# Editing an antibody Fv against a DUF2442 domain-containing protein

The target is a DUF2442 domain-containing protein from Chromatiaceae.

Target sequence, possibly one domain of the protein: MRIAEIIHLENHVLLVASEDGAMGLFDIKPYLTGEVFAALQDDDEFTAVHNGGSFIEWACSADLSADTIEAHLIPAPPEIVQQFARRRHHAARSTG

Starting Fv, numbered sequentially along each chain: VH: EVQLQQSGAELVKAGASVKLSCPASGLTSTYYYSHWVKQRPEQGLEWIGRINPENGKTKFDPKFQGKATITADTSSNTAYLQLSSLTSEDTAVYYCARSDYIFGLYWGQGTTLTVSS VL: DIQMTQSSSSFSVSLGDRVTITCKATEDIDIYLAWYQQKPGSAPRLLISGASTLQTGVPSRFSGSGSGKDYTLSITSLQTEDVATYYCQQNLRSPYTFGGGTKLEIK

Here is the predicted structure of the unmutated complex.
């Protein structure tokens, strides 16, 4: 999977959009018990995430591969899909 | 849609403490963190802090450290703001709010706090 | 801390005008910006989240744009009910600071 967009959401969840158009939620809470990821319990550390296309990484040096994310991606709830669809609609109007 | 029904107006003496409440209804999985915002008469908005109600972790503007305490009761979907050692500078409307998944705030009606000498 | 600046504290406007309200951040805040409308005696109302996402029930004459440090809220064809104070807020990193507000007043 190649990651087109990462949007951090509340409570240690990422909204992940792939370049092929798939969209889902990835919850990082299961990883927070690991030493490398423990700093991400702080929301400000969690929000400092960078999309590398085939991986993501945080300012604290934690990283996850796109394959790991894809394997644990779950369908986004309808209300989130609707909000993201409206966001794409308004962004196109704002830039055009 | 989330609905926030804040507790009623308070008149409190300087030096005392007050605890304001913000029960919520209509929550979905995307309305999670609770925020508190101060607005003094005819002034702008000041973010006080927020709480993750699931784990109790908070963040505050440094200006409110030691003044404000934020707690939550998940079983009643209620957030609380406690203000200590009240002075006239604490006279304001206090809003609670819930954020959506991309952090937009949905506001309660506000609670007016008046601190008397 | 990230500071938010709205350069104009007030605008004198006429009905039907196109109004543009600006907001500048001290750091790159990407999409983590919201716009609120507040009328006297009322709580603020969310208009725009994610810099450009219009909220349900907000008239389509409102739009948000911008990236990096510079953001705008635009109102096309101003209506009487749009007379209010408008605030931006960054929500990238705590403290989640507001701009100082921009009040619209009818000429």

All structures and binding outcomes here come from computed predictions of the interface, and none is measured.

## Heavy Y33L + heavy E54Q

Heavy Y33, in CDR-H1, lies against target E10, N11 and D43 and hydrogen bonds with each. Heavy E54, in CDR-H2, hydrogen bonds to target N11. Once Y33L + E54Q is in the sequence, predicted affinity is far lower, so the starting design remains the baseline.

The mutant has no reliable docked position, which leaves no new contacts to read. Leucine lacks tyrosine's flat ring and hydroxyl, so I suspect it suits this polar patch poorly, though E54Q could also contribute.

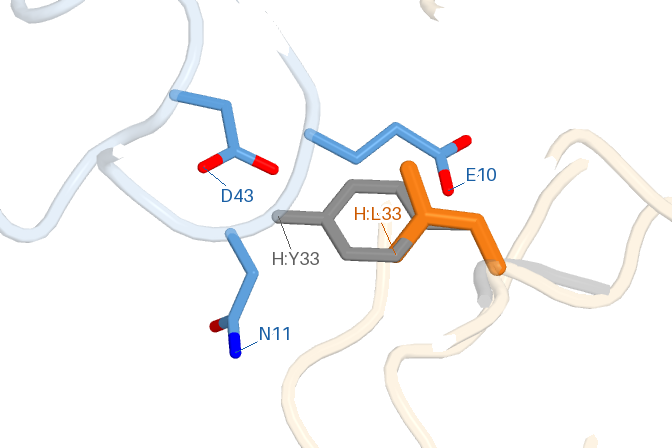
Heavy Y33L laid onto the earlier design's pose near target E10, N11 and D43, with the old side chain gray, the new one orange and target residues blue. Throughout, dashed lines are the polar contacts of just the one model drawn; the text goes by what most predictions agree on, which may be fewer bonds.

## Heavy S29R + heavy Y101T

Heavy S29 has no lasting contact with the target, while heavy Y101, in CDR-H3, rests on target L9, I80 and Q83. Modelled binding for this mutant is about level with the baseline, and neither edit is kept.

Heavy R29 makes no steady contact either. Heavy T101 still reaches target L9 and I80 but gives up Q83. The pose shifts, adding a salt bridge from light D30 to target R87 and dropping the backbone hydrogen bond from light L92 to target T47. These changes may offset each other, and the large ring at heavy 101 appears dispensable.

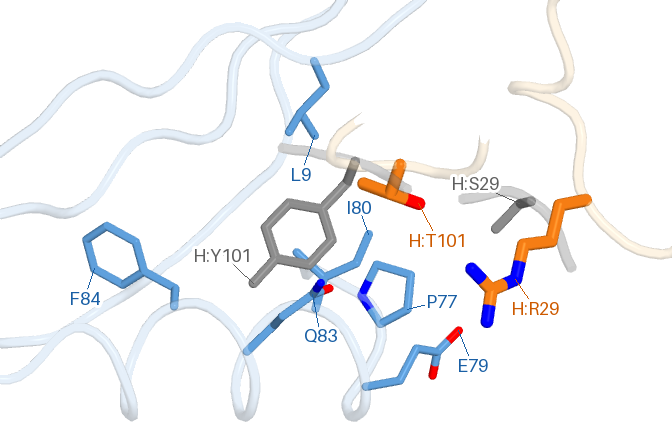
Heavy Y101T and S29R, with target L9, I80, Q83 and F84 among the residues drawn.

## Heavy F103Y

Heavy F103, in CDR-H3, sits against the target strand at H8, L9 and E10. With F103Y in place, the binder is predicted to hold the target more tightly, and this becomes the baseline.

Tyrosine keeps that packing and adds hydrogen bonds to the target H8 side chain and the backbone of H8 and L9. The ring is already beside available polar groups, so adding a hydroxyl probably gains bonds with little disturbance.

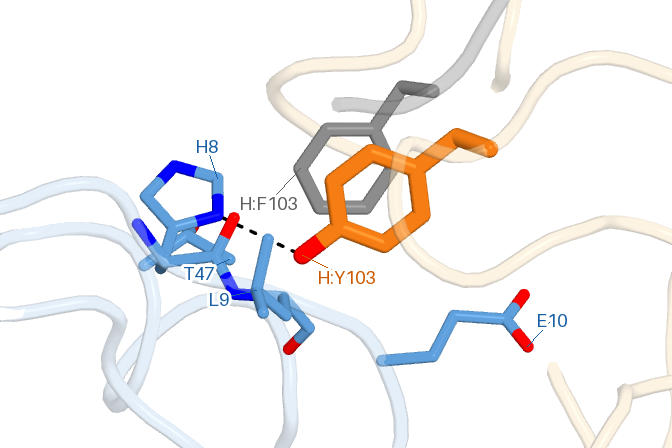
Heavy F103Y with target H8, L9, E10 and T47.

## Light T53V + light L92H

Light T53, in CDR-L2, leans on target Q83. Light L92, in CDR-L3, hydrogen bonds to target T47 through its backbone. Relative to the baseline, the pair strengthens the predicted association, and both edits carry forward.

Light V53 touches target R87 as well as Q83. Light H92 retains the backbone bond, nestles against target H8 and T47, and hydrogen bonds to H8. Two existing bonds go: heavy Y33's backbone to target E10, and light Y32 to the target H8 side chain. Valine may suit the nonpolar stems of the helix side chains, while histidine offers both a ring and polarity. This mutant alone cannot divide the credit.

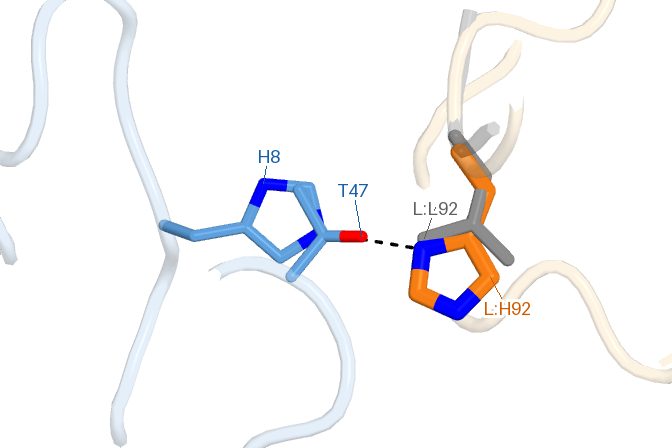
Light L92H with target H8 and T47.

## Heavy E54S + light H92L

Heavy E54 now only grazes target N11, whereas light H92 engages target H8 and T47. My read on E54S + H92L is a loss in predicted affinity, so the baseline stands.

Heavy S54 has no steady contact, and light L92 keeps only its backbone bond to target T47. Heavy Y33 regains its backbone bond to target E10. Histidine has more contacts to lose than the glutamate, making it the likelier cause, but the edits are confounded.

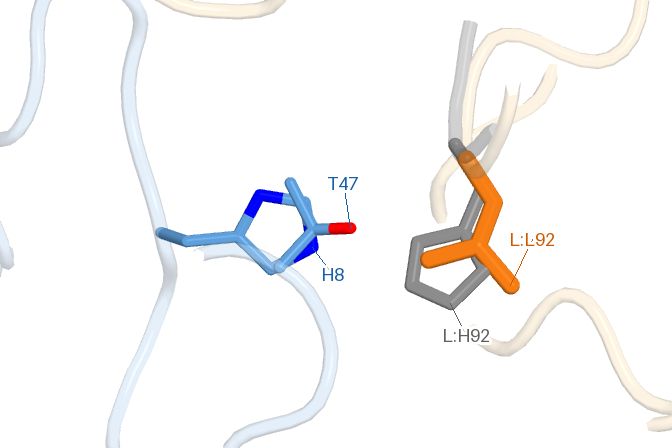
Light H92L with target H8 and T47.

## Light Y32Q + light H92V

Light Y32, in CDR-L1, covers target I7 and H8 and hydrogen bonds to the H8 backbone. Light H92 also contacts target H8, along with T47. For this pair, computed binding worsens sharply, and both edits are discarded.

No dependable pose emerges. Removing both rings from around target H8 plausibly takes away too much packing and hydrogen bonding at one site, although I can't assign the damage to either edit.

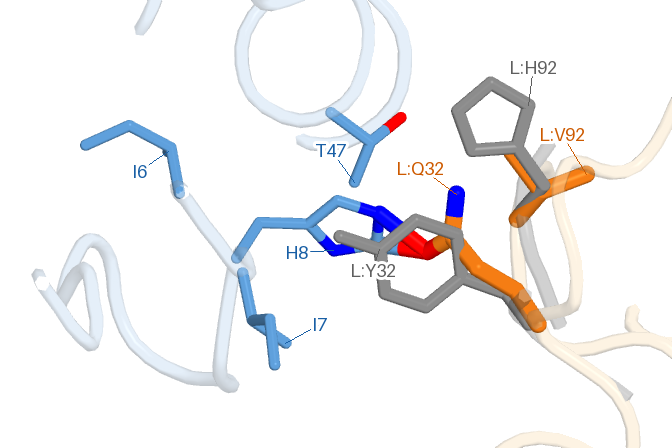
Light Y32Q and H92V with target I6, I7, H8 and T47.

## Light H92L

This edit alone replaces the histidine that contacts target H8 and T47, leaving light V53 in place. Once H92L is in the sequence, affinity is expected to be lower, so histidine stays.

Leucine preserves just the backbone bond to target T47. Light Y32 recovers its bond to the target H8 side chain, apparently without making up the difference. This isolates a benefit for histidine, probably because it can both pack and hydrogen bond here.

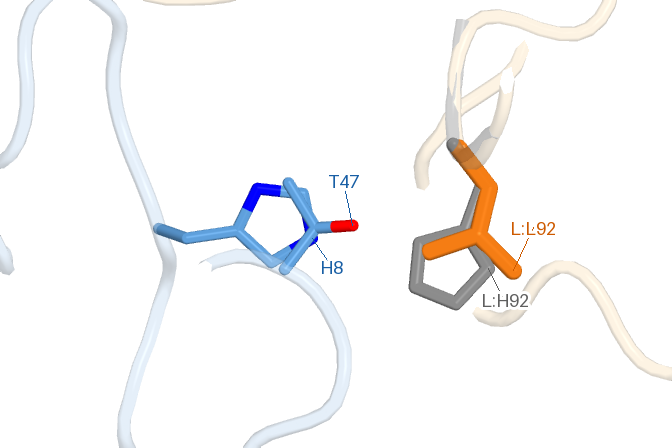
Light H92L as a single edit, with target H8 and T47.

## Heavy D100Y

Heavy D100, in CDR-H3, makes only glancing contact with target E10. The predicted result for D100Y is rough parity with the baseline, and it is not kept.

The new tyrosine lies against target E79 and hydrogen bonds to it. Next door, however, heavy Y101 loses its packing on target L9 and its bonds to Q83 and the E10 backbone. The loop seems to trade one set of contacts for another.

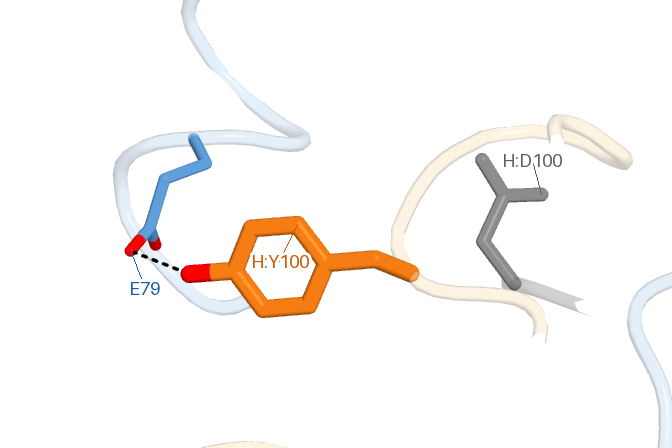
Heavy D100Y with target E79.

## Light R93N

Light R93, in CDR-L3, just brushes target D44. With R93N adopted, the binder is predicted to bind more loosely, so the baseline keeps arginine.

Asparagine hydrogen bonds to target D44, and heavy Y33 regains its backbone bond to target E10, so the contacts don't explain the loss. One possibility is that arginine's positive charge helps near the acidic target D42, D43 and D44 even without a salt bridge.

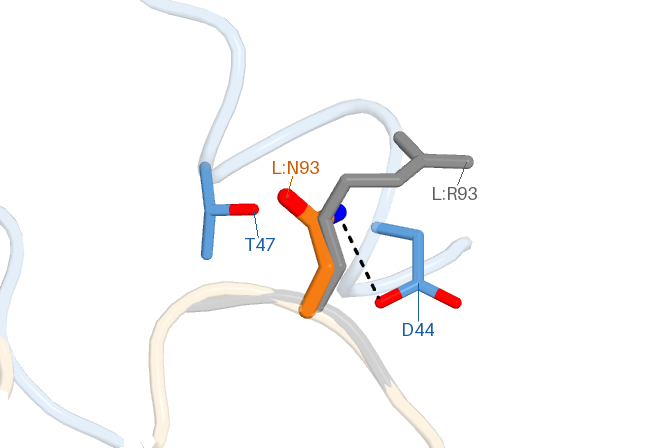
Light R93N with target D44 and T47.

## Heavy Y101G

In the baseline, heavy Y101 rests on target L9 and I80, hydrogen bonds to Q83 and pairs backbone to backbone with E10. Y101G strengthens the modelled association and becomes the new baseline.

Glycine itself hardly touches target L9, I80 or Q83, and the gains appear elsewhere. Heavy H35 and the heavy Y33 backbone bond to target E10, while heavy S99 lets go of it. The heavy I102 backbone bonds to target Q83. I infer that glycine's small size or backbone freedom lets CDR-H3 settle differently, which the earlier threonine may not have allowed.

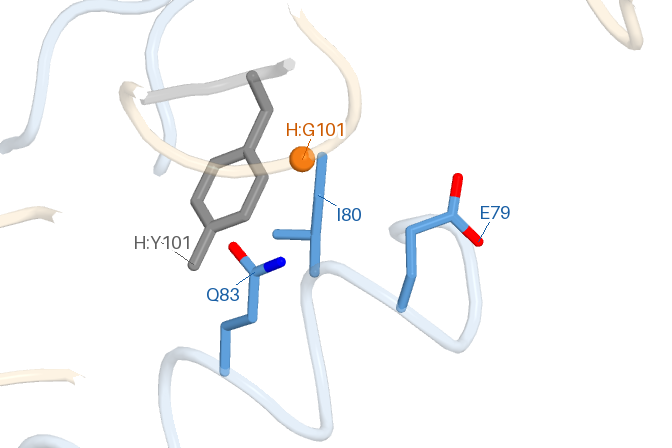
Heavy Y101G with target E79, I80 and Q83, the old binder laid onto the new pose.

## Heavy G101N

Heavy G101 makes only faint contact with target L9, I80 and Q83. I read G101N as a drop in predicted affinity, so glycine stays.

Asparagine restores the backbone pairing with target E10, and heavy S99 bonds to E10 again. Meanwhile heavy H35 loses target E10, and heavy I102 loses both its packing and its bond to target Q83. This partial return to the older arrangement supports the idea that glycine helps by making way for its neighbors.

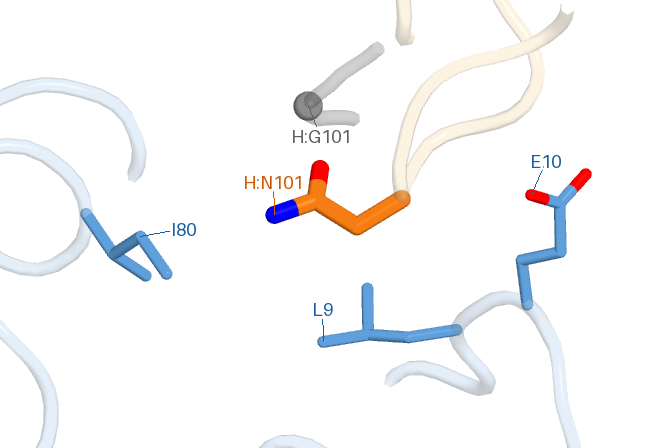
Heavy G101N with target L9, E10 and I80, the old binder laid onto the new pose.

## Heavy E54D + heavy I102M

Heavy E54 hydrogen bonds to target N11. Heavy I102, in CDR-H3, fits against target L15, Q83 and F84, with a backbone bond to Q83. Under this pair of edits, predicted binding falls steeply, and the baseline is unchanged.

Heavy D54 still bonds to target N11, but heavy M102 is left with only packing on target Q83. Heavy Y33 also loses its packing on target D43, while heavy S99 regains target E10. Branched isoleucine probably fits the hydrophobic L15 and F84 patch better than flexible methionine, though neither edit is tested alone.

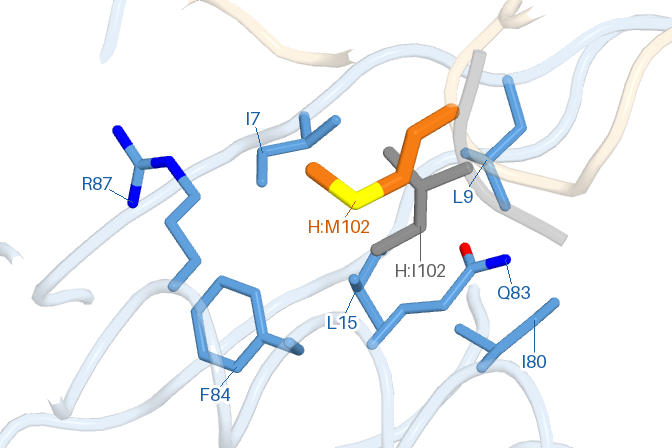
Heavy I102M with target L15, Q83, F84 and surrounding residues.

## Heavy R50G

Heavy R50, in CDR-H2, forms a salt bridge with target D43. Once R50G is in the sequence, computed affinity is much lower, and the edit is dropped.

Glycine makes no steady contact. Heavy K59 picks up a salt bridge to target D43, but heavy Y33 loses its contacts with D43 and its bond to the target N11 backbone. Arginine therefore seems both to pair with the acid and to hold the tyrosine in position.

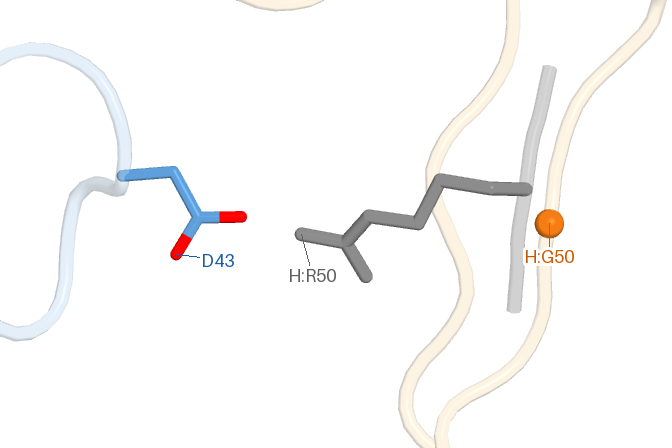
Heavy R50G with target D43.

## Heavy Y33T + light S52D

Heavy Y33 spans target E10, N11 and D43, while light S52, in CDR-L2, touches target H90. The prediction for this mutant is a large loss against the baseline, and neither edit carries forward.

Heavy T33 contacts only target E10, and light D52 forms a salt bridge with target R87. Some contacts appear elsewhere, including heavy Y31 on target V13, but heavy H35 loses its bond to target E10, heavy I102 its bond to Q83, and light H92 its packing on T47. Threonine is probably too short to span the patch. Both mutants lacking heavy Y33 fare badly, though each carries a second edit.

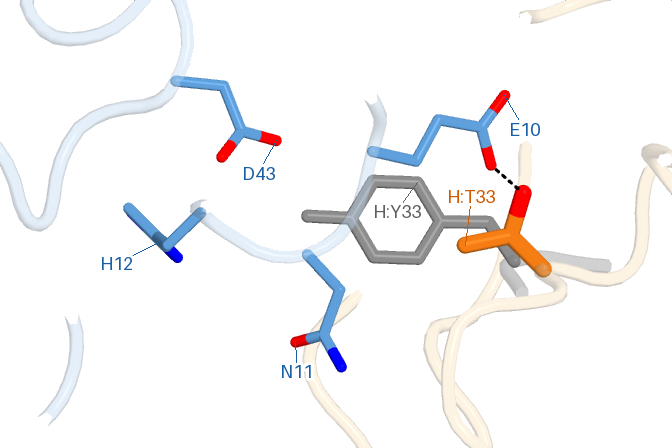
Heavy Y33T with target E10, N11, H12 and D43.

## Light S49E

Light S49 is a framework residue just before CDR-L2, with no persistent target contact. With S49E, the binder is expected to bind far more loosely, so serine stays.

Glutamate only skims target Q83. Light L54 loses its backbone bond to target R86 and light H92 its packing on target T47, while light R93 gains a bond to the target D44 backbone. These changes don't clearly account for so large a drop. A longer, charged side chain may disturb how the light chain sits against the target helix.

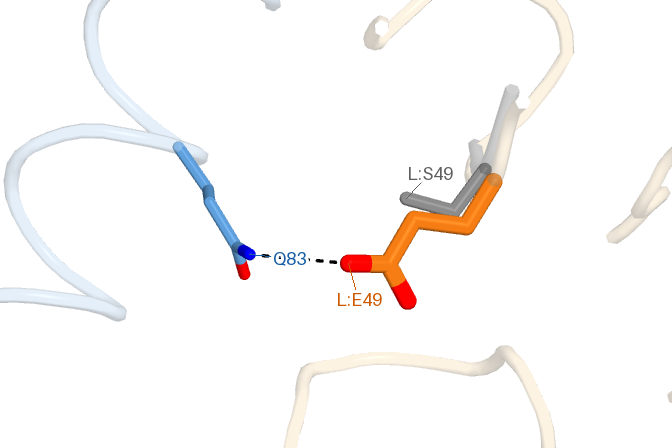
Light S49E with target Q83.

## Light R93N with heavy G101 in place

In the current baseline, light R93 lies against target D44. Here R93N weakens the predicted association, and it is not kept.

Asparagine now hydrogen bonds to target T47, and heavy I102 loses its backbone bond to target Q83. In both backgrounds a new hydrogen bond fails to replace arginine, which suggests that its charge or length matters more.

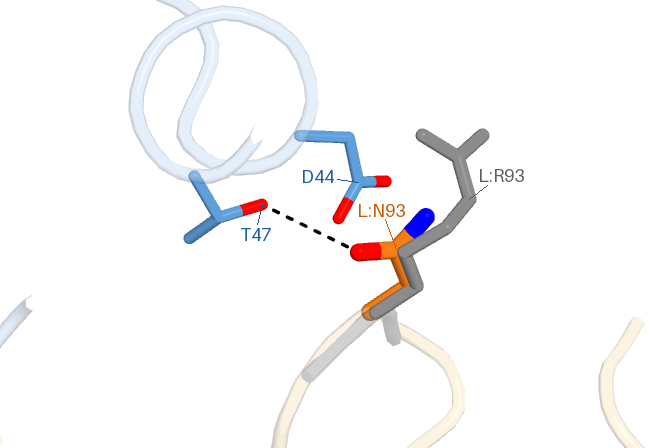
Light R93N in the later baseline, with target D44 and T47.

## The final design

The best design carries heavy Y101G + heavy F103Y + light T53V + light L92H. It has a confidently modelled interface and is predicted to bind far better than the start.

Final sequence: VH: EVQLQQSGAELVKAGASVKLSCPASGLTSTYYYSHWVKQRPEQGLEWIGRINPENGKTKFDPKFQGKATITADTSSNTAYLQLSSLTSEDTAVYYCARSDGIYGLYWGQGTTLTVSS VL: DIQMTQSSSSFSVSLGDRVTITCKATEDIDIYLAWYQQKPGSAPRLLISGASVLQTGVPSRFSGSGSGKDYTLSITSLQTEDVATYYCQQNHRSPYTFGGGTKLEIK

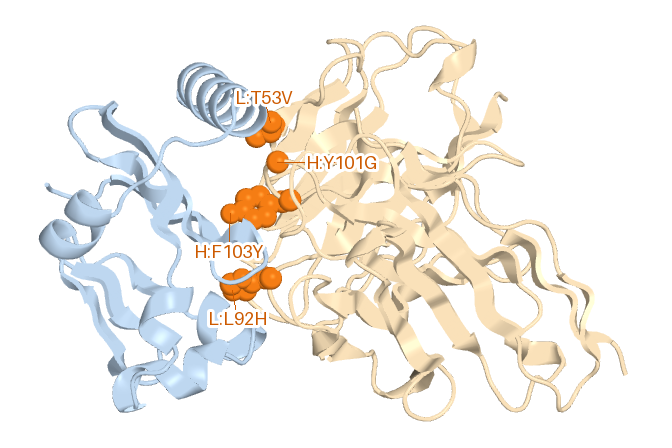
The whole final complex, with the target pale blue, the binder pale orange and side chains that differ from the start as orange spheres.

## What this target wants from a binder

Around target H8, the predictions favor rings that can also hydrogen bond: tyrosine at heavy 103 and histidine at light 92, each supported by a single edit, alongside light Y32.

At the acidic target D42 to D44, they favor positive side chains. Heavy R50 pairs with D43 and light R93 rests on D44, while heavy K59, never edited, bridges to D42 and D44. Heavy Y33 appears to link this patch to target E10 and N11, where heavy H35, N52 and E54 add hydrogen bonds.

Toward the target helix bearing Q83, the models favor glycine at heavy 101 and, less certainly, isoleucine at heavy 102 against target L15 and F84. Light V53 packs on target Q83 and R87, but its own contribution is never isolated.

The predictions argue against removing heavy R50 or light R93, putting glutamate at light 49, or replacing the rings around target H8 with aliphatic side chains. With less certainty, they also disfavor shrinking heavy Y33. A new hydrogen bond or salt bridge is not enough to expect a gain, because neighboring contacts may be lost in making it.